# Reading a Binder Against a Tryptophan-Centred Site

Begin with a tryptophan. It sat in a loop of the target, a DUF6265 domain-containing protein from Bacteria, and offered a broad aromatic face to any partner. Around it were acidic loop residues and, further along, strands carrying threonine, phenylalanine, valine and histidine. The binder was a small helical protein that laid two helices across this surface.

Target sequence: MKTFIIIAFILKGFVLTTNAYTQSEKELEPKLENITWISGNWKGEAFGGQTEENWSKPSGGSMMATFKLINDGSVTFYEIEVIREVNNTLVLQLKHFNNKLEGWETKDETVDFPLKRITKNKVEFEGMTFENISPNEMNVYVGVKHKDGTVETVKFNYKRDKCN

Starting binder sequence: MLRAHAERIKAEMDSMIDDMEKKAGDDEEKRKQIALFRLLMSQMFDQMVESLEEEEEEEEDEDD

Co-folded model of the target and the binder:
Amino acid sequence: MKTFIIIAFILKGFVLTTNAYTQSEKELEPKLENITWISGNWKGEAFGGQTEENWSKPSGGSMMATFKLINDGSVTFYEIEVIREVNNTLVLQLKHFNNKLEGWETKDETVDFPLKRITKNKVEFEGMTFENISPNEMNVYVGVKHKDGTVETVKFNYKRDKCN
Amino acid sequence: MLRAHAERIKAEMDSMIDDMEKKAGDDEEKRKQIALFRLLMSQMFDQMVESLEEEEEEEEDEDD
């Protein structure tokens, strides 16, 4: 087994570690066609409530989504989200709205998550990651930085909503 | 100046999260998740404030 460190053989004199292994996780071009598995209607649980996230298919260089949090049977807040192809990369942008659709961010302001990389089953933005688990299951991970500098990850485990 | 706007948003966020905590009652797992949500929203709020301060320095909002 370890003798198959044929792996290791590769690669003395430069970074051999996970870079050699991540080369087997082929990085995909930053194109919406490589993240279409995100599209659809998703239901999950987070923040003590129920979450719904609905993503369009790619069109016009963009995927658009809505998000809502439901606590005790009522919507607590909404988000409008886009993932756009810009400057040969992707960016996820969002705005927050209260339950009367009154915006928090000003007209020119968005919360932005630049792309880090895409692999077959993962889209990594800075602070937010989408993970393809199966055709009907997706995880979304959001990083939260505590005041002491430690990072805690919020996980949304989404199941595709079969009701349409 | 956009400080008054930011203060109103902060108050609204806090009120919303306080209501979520009230609805969660004694459910410790829900309360823990809501505390994490407060932290996340605070983080996003801080980013919003930074963006607004940069806008004021430029003297120009983006055109609609």
């Amino acid at each position: 087994m370890k003798t198959f460190i044929i792996i290791a053989f590769i690669l003395k004199g430069f970074v051999l570690t996970t870079n050699a292994y991540t080369q087997s996780e082929k990085e995909l071009e930053p194109k919406l066609e490589n993240i279409t598995w995100i599209s659809g209607n998703w239901k999950g649980e987070a923040f003590g409530g129920q979450t719904e996230e609905n993503w369009s298919k790619p069109s016009g260089g963009s995927m658009m989504a809505t998000f809502k949090l439901i606590n005790d049977g009522s919507v607590t807040f909404y988000e409008i989200e886009v993932i756009r192809e810009v400057n040969n990369t992707l960016v996820l942008q969002l705005k927050h709205f209260n339950n009367k659709l009154e915006g928090w961010e000003t007209k020119d302001e968005t919360v932005d998550f630049p792309l880090k990389r895409i692999t077959k089953n993962k889209v990594e933005f800075e602070g937010m990651t989408f993970e393809n688990i199966s055709p009907n299951e997706m995880n979304v991970y959001v990083g939260v930085k505590h005041k002491d500098g430690t990072v805690e990850t919020v996980k949304f485990n989404y199941k595709r909503d079969k009701c349409n | 100046m956009l400080r008054a706007h930011a203060e109103r948003i902060k108050a609204e966020m806090d009120s919303m999260i306080d209501d979520m905590e009230k609805k969660a009652g004694d459910d410790e797992e829900k309360r823990k998740q809501i505390a994490l949500f407060r932290l996340l929203m605070s983080q996003m709020f801080d980013q919003m404030v930074e963006s607004l301060e940069e806008e004021e320095e430029e003297e120009e909002d983006e055109d609609d």

Structures and outcomes alike were computed, not measured, so every binding effect here is a prediction.

The tryptophan was target Trp104. In the starting model, helix 1 of the binder met it with His5, Ile9, Met13 and Met16, while Glu12 hydrogen-bonded to target Asn98. Helix 2 placed Gln33 and Phe37 against target Phe47, and Leu36, Leu39 and Leu40 along the strands. Each variant below was compared with the parent, meaning the best design so far.

## 1. p.Ile34Glu, p.Leu52Val and p.Asp63Asn

Judged against the parent, p.Ile34Glu, p.Leu52Val and p.Asp63Asn together conferred diminished predicted binding. The parent was kept.

All three positions lay on helix 2. Ile34 had only brushed target Phe47, Leu52 had grazed Glu109, and Asp63 had touched nothing steadily. The variant's placement was too uncertain for its new contacts to be read. One plausible inference is that a charged glutamate suited the neighbourhood of Phe47 less well than a greasy isoleucine, but the three replacements were never separated.

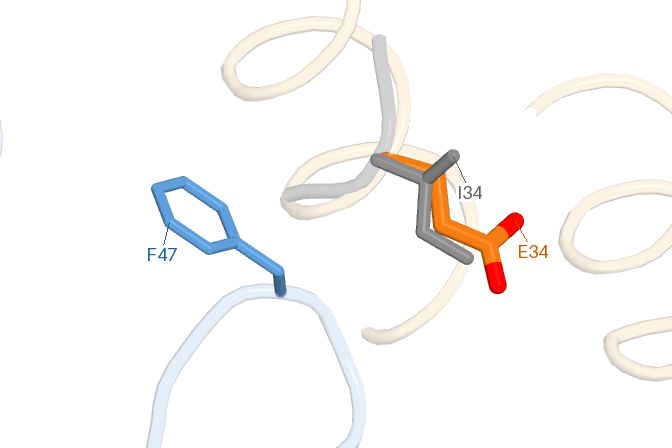
Close-up of p.Ile34Glu beside target Phe47, with the old side chain in gray, the new one in orange and the target residue in blue. Dashes in these pictures mark polar contacts in a single prediction; a bond that most other predictions lack is treated as absent in the text.

## 2. p.Ile9Val and p.Glu12Lys

It was p.Ile9Val with p.Glu12Lys that was being evaluated, and the resulting binder was modelled as a looser binder of the target than the parent. The parent stayed in place.

On helix 1, Val9 still rested against target Trp104, as Ile9 had. Position 12 changed more: Glu12 had hydrogen-bonded to target Asn98, despite sitting near the like-charged Glu102, whereas Lys12 made no steady contact. The lost Asn98 interaction probably contributed, though the smaller Val9 could have mattered too.

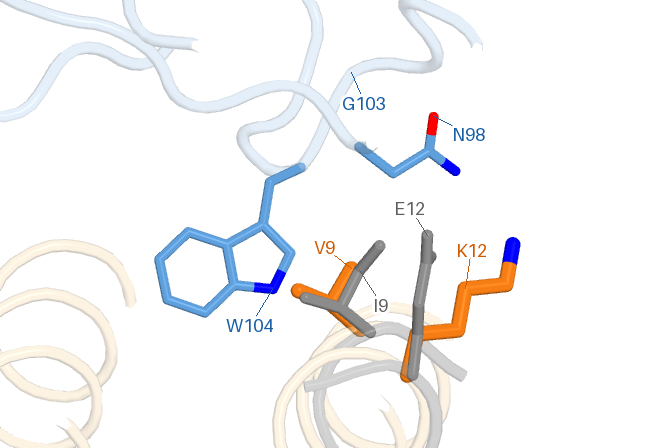
Close-up of p.Ile9Val and p.Glu12Lys near target Asn98, Gly103 and Trp104.

## 3. p.Glu12Asp, p.Leu36Val and p.Met48Leu

Under the variant carrying p.Glu12Asp, p.Leu36Val and p.Met48Leu, interaction with the target was predicted to be favoured. It became the new parent.

Asp12 was shorter than Glu12 yet kept the hydrogen bond to target Asn98, with Glu102 still an uneasy acidic neighbour. On helix 2, Val36 touched Val144, Glu152 and Val154 only lightly, where Leu36 had pressed on the latter two. Leu48 lightly met Trp104 and Glu109; Met48 had leaned on Glu109 alone. Gln33 also lost a hydrogen bond to the backbone of Phe47. These contacts did not explain the gain, and no single replacement could claim it.

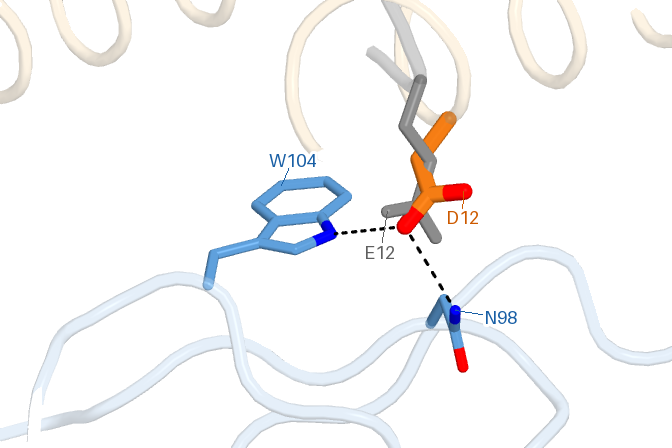
Close-up of p.Glu12Asp near target Asn98 and Trp104.

## 4. p.Met13Ala, p.Val36Ile and p.Met44Asp

The binder bearing p.Met13Ala, p.Val36Ile and p.Met44Asp underperformed the parent by a large predicted margin. It was not carried forward.

Met13, on helix 1, had covered target Trp104; Met44, on helix 2, had lain against both His96 and Trp104. Val36 had made light strand contacts. The model gave no dependable placement for the variant. Replacing two large hydrophobic side chains with a small one and a charged one likely weakened the cover over the tryptophan, but their shares, and that of Ile36, remained unknown.

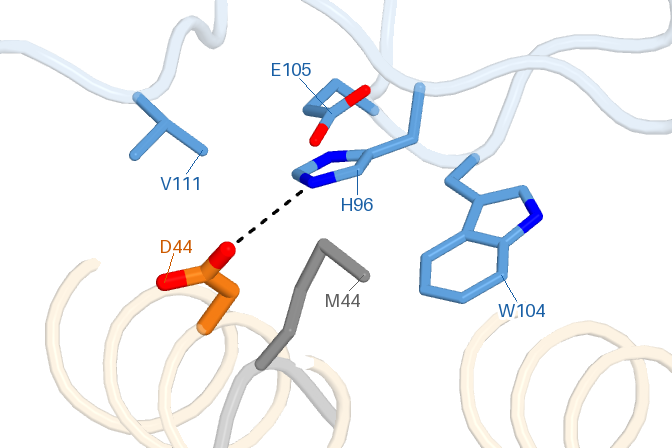
Close-up of p.Met44Asp near target His96, Trp104, Glu105 and Val111.

## 5. p.Asp12His and p.Leu52Pro

The effect of p.Asp12His and p.Leu52Pro on target engagement was predicted to be a large reduction relative to the parent. The parent again remained.

His12 lightly touched target Asn98 and Trp104 but lacked the hydrogen bond Asp12 had made to Asn98. Pro52 lost a faint contact with Thr106. Elsewhere, Lys23 let go of Asn71 and Met44 of His96, while His5 gained Thr106 and Gln43 gained a hydrogen bond to the backbone of Gly143. Proline commonly disturbs a helix, so Pro52 may have contributed alongside the change at position 12.

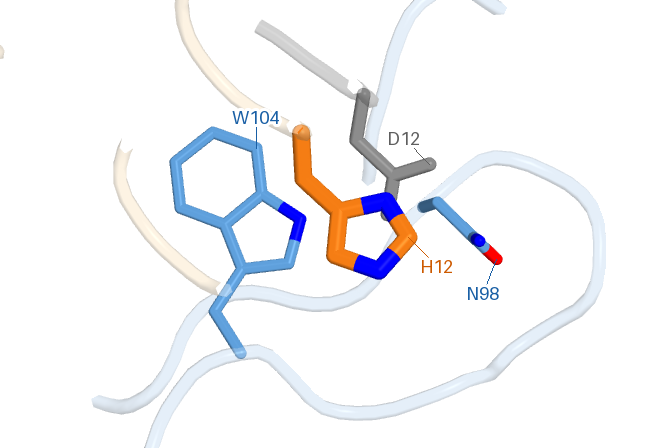
Close-up of p.Asp12His near target Asn98 and Trp104.

## 6. p.Leu48Asn

After p.Leu48Asn, the predicted affinity for the target was far lower. The parent kept leucine.

This was a single replacement, so the result belonged to position 48. Leu48 had lightly touched Trp104 and Glu109; Asn48 kept only the glancing contact with Glu109. Lys23 also lost its hydrogen bond to the backbone of Asn71, although Met41 gained contact with His96. The likeliest reason is that a polar amide was a poor substitute for a hydrophobic side chain beside the tryptophan.

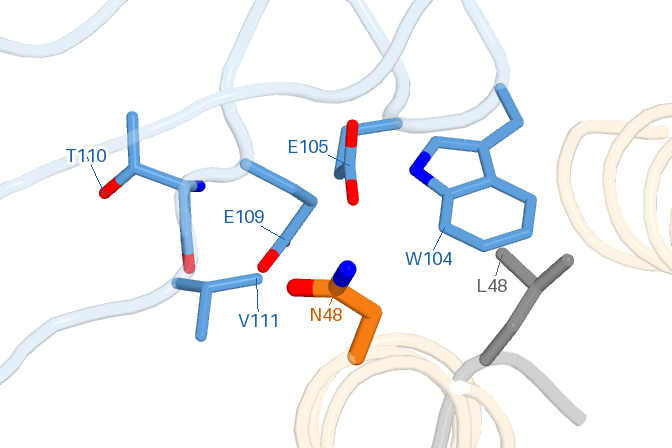
Close-up of p.Leu48Asn near target Trp104, Glu105, Glu109, Thr110 and Val111.

## 7. p.Lys23Ser

Judged against the parent, p.Lys23Ser conferred no clear change in predicted binding. The parent was retained.

Lys23, on helix 1, had hydrogen-bonded to the backbone of target Asn71 and lain against Asn71 and Asp72. The much shorter Ser23 only skimmed those two residues. Meanwhile Asp12 gained contact with Trp104, which may have offset the loss.

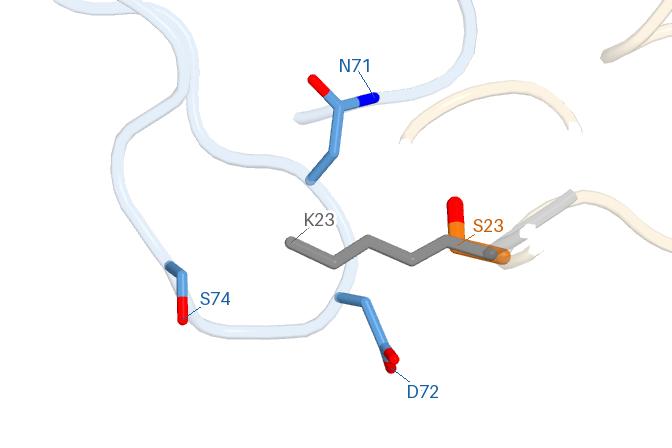
Close-up of p.Lys23Ser near target Asn71, Asp72 and Ser74.

## 8. p.Ser51Arg

It was p.Ser51Arg that was being evaluated, and the resulting binder was predicted to be about as tight a binder of the target as the parent. Serine stayed for the time being.

Ser51, on helix 2, had only grazed target Glu109. Arg51 reached it more fully, and its positive charge suited that acidic residue. In this setting, the added contact apparently bought little.

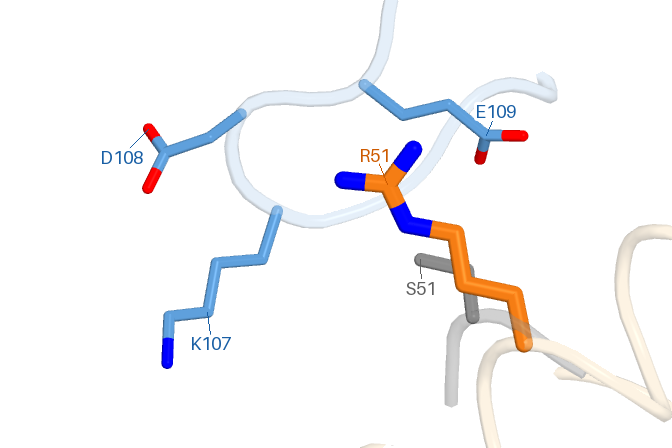
Close-up of p.Ser51Arg near target Lys107, Asp108 and Glu109.

## 9. p.Gln43Pro

Under the p.Gln43Pro variant, interaction with the target was predicted to be favoured. Pro43 entered the new parent.

Here was a puzzle. Gln43, on helix 2, had hydrogen-bonded to the backbone of target Lys145, and Pro43 made no steady contact at all. Yet Asp12 and Phe45 both gained contact with Trp104, and Asp12 no longer sat so close to Glu102. Against that, Met13 lost Trp104 and Leu39 lost Val144. A small resettling around the tryptophan may have helped, but the contacts did not settle the matter.

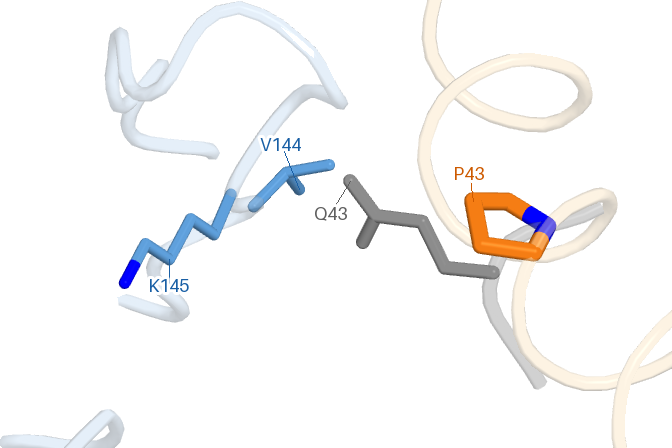
Close-up of p.Gln43Pro near target Val144 and Lys145.

## 10. p.Ile9Val and p.Lys30Met

The binder bearing p.Ile9Val and p.Lys30Met underperformed the parent by a large predicted margin. Neither replacement was kept.

Val9 still met Trp104, and Met30 covered Phe47 as well as Gly48, where Lys30 had touched Gly48 alone. But the whole binder shifted. His5 and Arg8 lost their hydrogen bonds to the backbones of Trp104 and Gly103, and Asp12 lost contact with Asn98. Lys23 gained a salt bridge with Asp72, evidently without enough compensation. The local gain at position 30 probably counted for less than those losses.

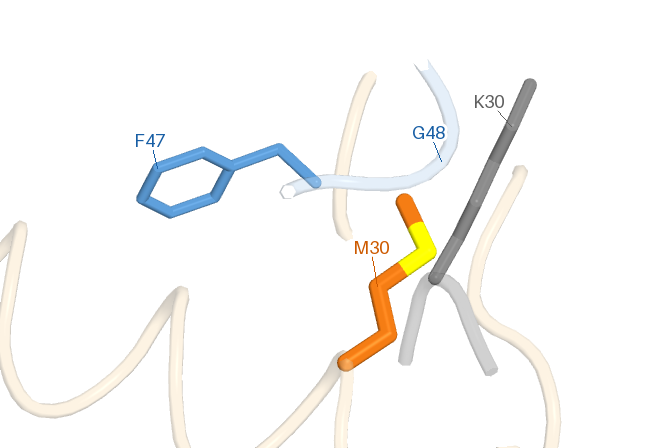
Close-up of p.Lys30Met near target Phe47 and Gly48, with the old binder laid onto the new pose.

## 11. p.Gln33Glu

The effect of p.Gln33Glu on target engagement was predicted to be comparable to the parent. Glutamine was retained.

Both side chains lay against target Phe47 and hydrogen-bonded to the backbone of Gly48; Glu33 also touched Gly48 more fully. Leu40 lost its contact with Phe47. The preserved hydrogen bond offers a simple reason why the added negative charge made little difference.

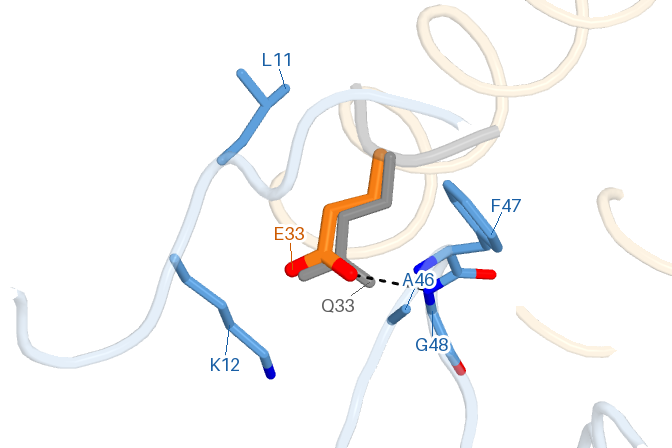
Close-up of p.Gln33Glu near target Leu11, Lys12, Ala46, Phe47 and Gly48.

## 12. p.Arg8Lys and p.Asp12Asn

After p.Arg8Lys and p.Asp12Asn, the predicted affinity for the target was far lower. The parent was unchanged.

Arg8 had lain against target Glu102 and hydrogen-bonded to the backbone of Gly103. Asp12 had hydrogen-bonded to Asn98 and Trp104. Lys8 and Asn12 made no steady contacts. Keeping the positive charge at 8, or a similar size at 12, was evidently not enough in this pairing, though which replacement did more harm stayed open.

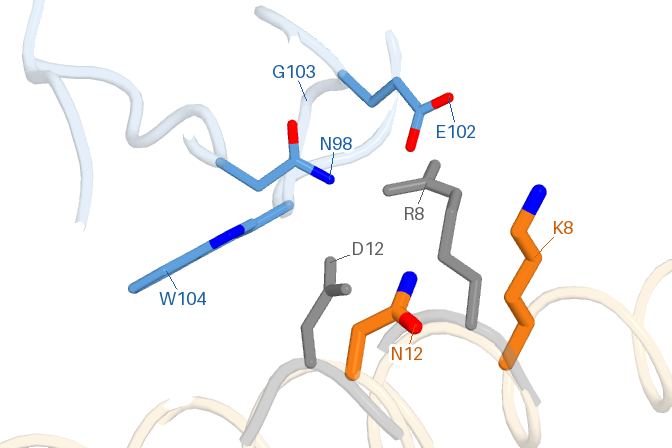
Close-up of p.Asp12Asn and p.Arg8Lys near target Asn98, Glu102, Gly103 and Trp104.

## 13. p.Met41Ile

Judged against the parent, p.Met41Ile conferred greatly diminished predicted binding. Methionine stayed.

Met41, on helix 2, had only lightly touched target His96 and Trp104, and the variant had no trustworthy placement. Both side chains are hydrophobic, so shape, rather than greasiness, may have been the issue. The modest contacts alone did not explain so large a fall.

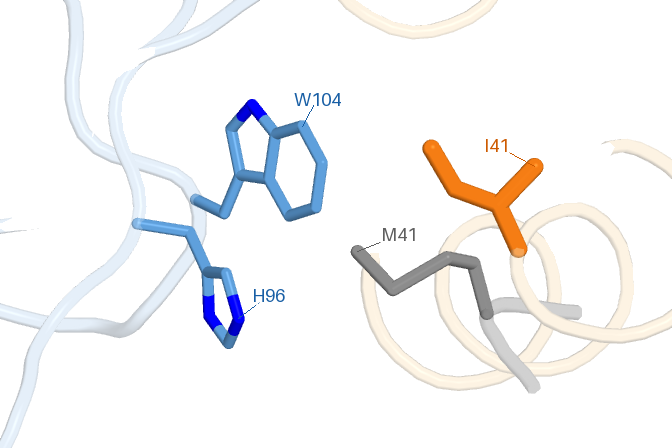
Close-up of p.Met41Ile near target His96 and Trp104.

## 14. p.Arg8Tyr and p.Gln33Lys

It was p.Arg8Tyr with p.Gln33Lys that was being evaluated, and the resulting binder was predicted to be a far looser binder of the target than the parent. Both original residues were kept.

Tyr8 lost Arg8's contacts with Glu102 and Gly103. Lys33 still lay against Phe47 and Gly48 but lost the hydrogen bond to Gly48's backbone. His5, Asp12 and Lys23 also surrendered interactions. The loss of positive charge beside Glu102 was a plausible contributor, not an isolated cause.

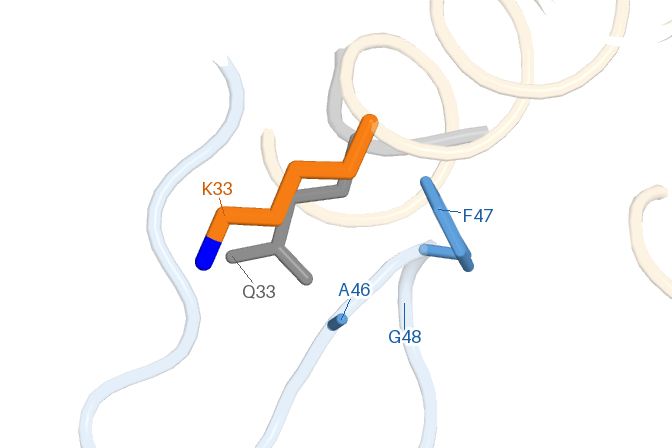
Close-up of p.Gln33Lys near target Ala46, Phe47 and Gly48.

## 15. p.Arg8His, p.Leu40Ile and p.Met41His

Under the variant carrying p.Arg8His, p.Leu40Ile and p.Met41His, interaction with the target was predicted to be strongly disfavoured. The parent held.

Arg8 had engaged Glu102 and Gly103, Leu40 had lain against Phe47 and Val144, and Met41 had skimmed His96 and Trp104. No reliable placement emerged for the replacements. Putting a more polar histidine at 41 may have hurt, but three simultaneous changes prevented any firm assignment.

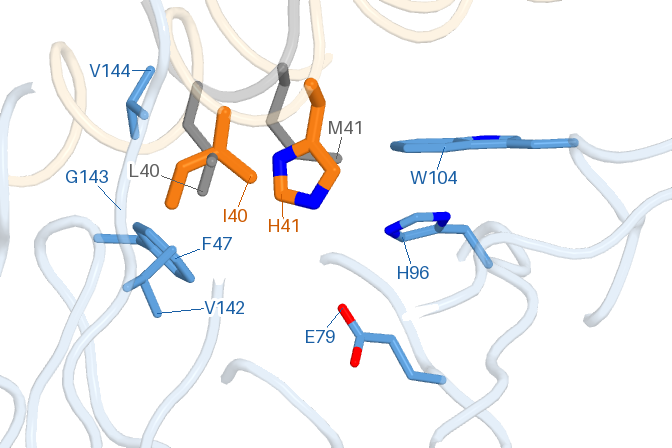
Close-up of p.Leu40Ile and p.Met41His near target Phe47, Glu79, His96, Trp104, Val142, Gly143 and Val144.

## 16. p.Leu39Arg and p.Ser51Arg

The binder bearing p.Leu39Arg and p.Ser51Arg outperformed the parent in predicted binding. Both arginines were carried forward.

Leu39 had rested on target His146; Arg39 instead formed a salt bridge with Glu152. Arg51 formed another with Glu109, which Ser51 had barely reached. His5 also gained a hydrogen bond to the backbone of Gly103 and contact with Thr106. Matching positive side chains to acidic residues probably helped. Arg51 alone had made little difference in an earlier parent, which pointed towards Arg39 or the combination without proving either.

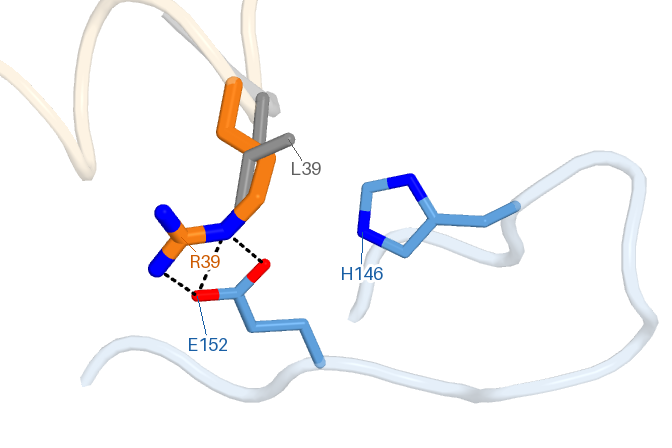
Close-up of p.Leu39Arg near target His146 and Glu152.

## The design that emerged

The last variant was the overall best, and its predicted binding was far better than that of the starting design. It combined Asp12, Val36, Arg39, Pro43, Leu48 and Arg51.

Final binder sequence: MLRAHAERIKADMDSMIDDMEKKAGDDEEKRKQIAVFRRLMSPMFDQLVERLEEEEEEEEDEDD

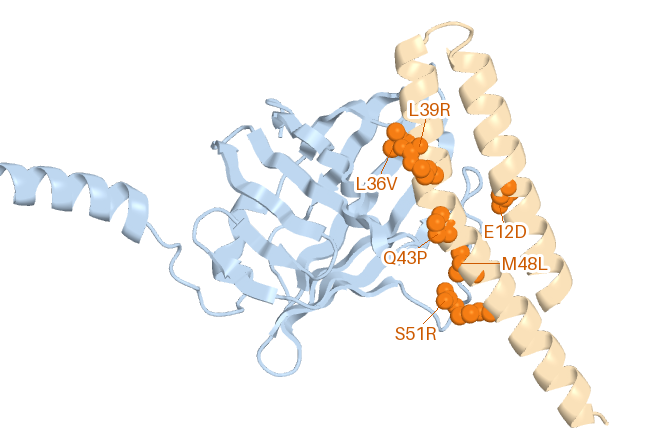
The whole final complex, with the target in pale blue, the binder in pale orange and the side chains that differ from the start as orange spheres.

## What this target wants from a binder

The predictions favored a hydrophobic cover around target Trp104. Ile9, Met16, Met44, Phe45 and Leu48 supplied it in the final model. Position 48 gave the clearest lesson: keep it hydrophobic, and avoid asparagine. Met41 also deserved protection, since even isoleucine was costly there.

Beside the tryptophan, position 12 favored a short acid that could reach Asn98. Lysine, histidine and asparagine all appeared in losing variants, though always with company. Arg8, facing Glu102 and Gly103, was likewise best left alone: lysine, tyrosine and histidine each featured in large losses, never in isolation.

At the far end of the site, Phe37 and Leu40 offered hydrophobic surface to Phe47, while Gln33 reached the backbone of Gly48. Glutamate was tolerated at 33; lysine was doubtful. Position 23 tolerated serine.

At the acidic edges, arginine at 39 and 51 was favored as a pair, facing Glu152 and Glu109. Finally, proline was favored at 43 for reasons the contacts left unclear, and that was no licence to use it elsewhere in the helix: at 52 it appeared in a much weaker predicted binder.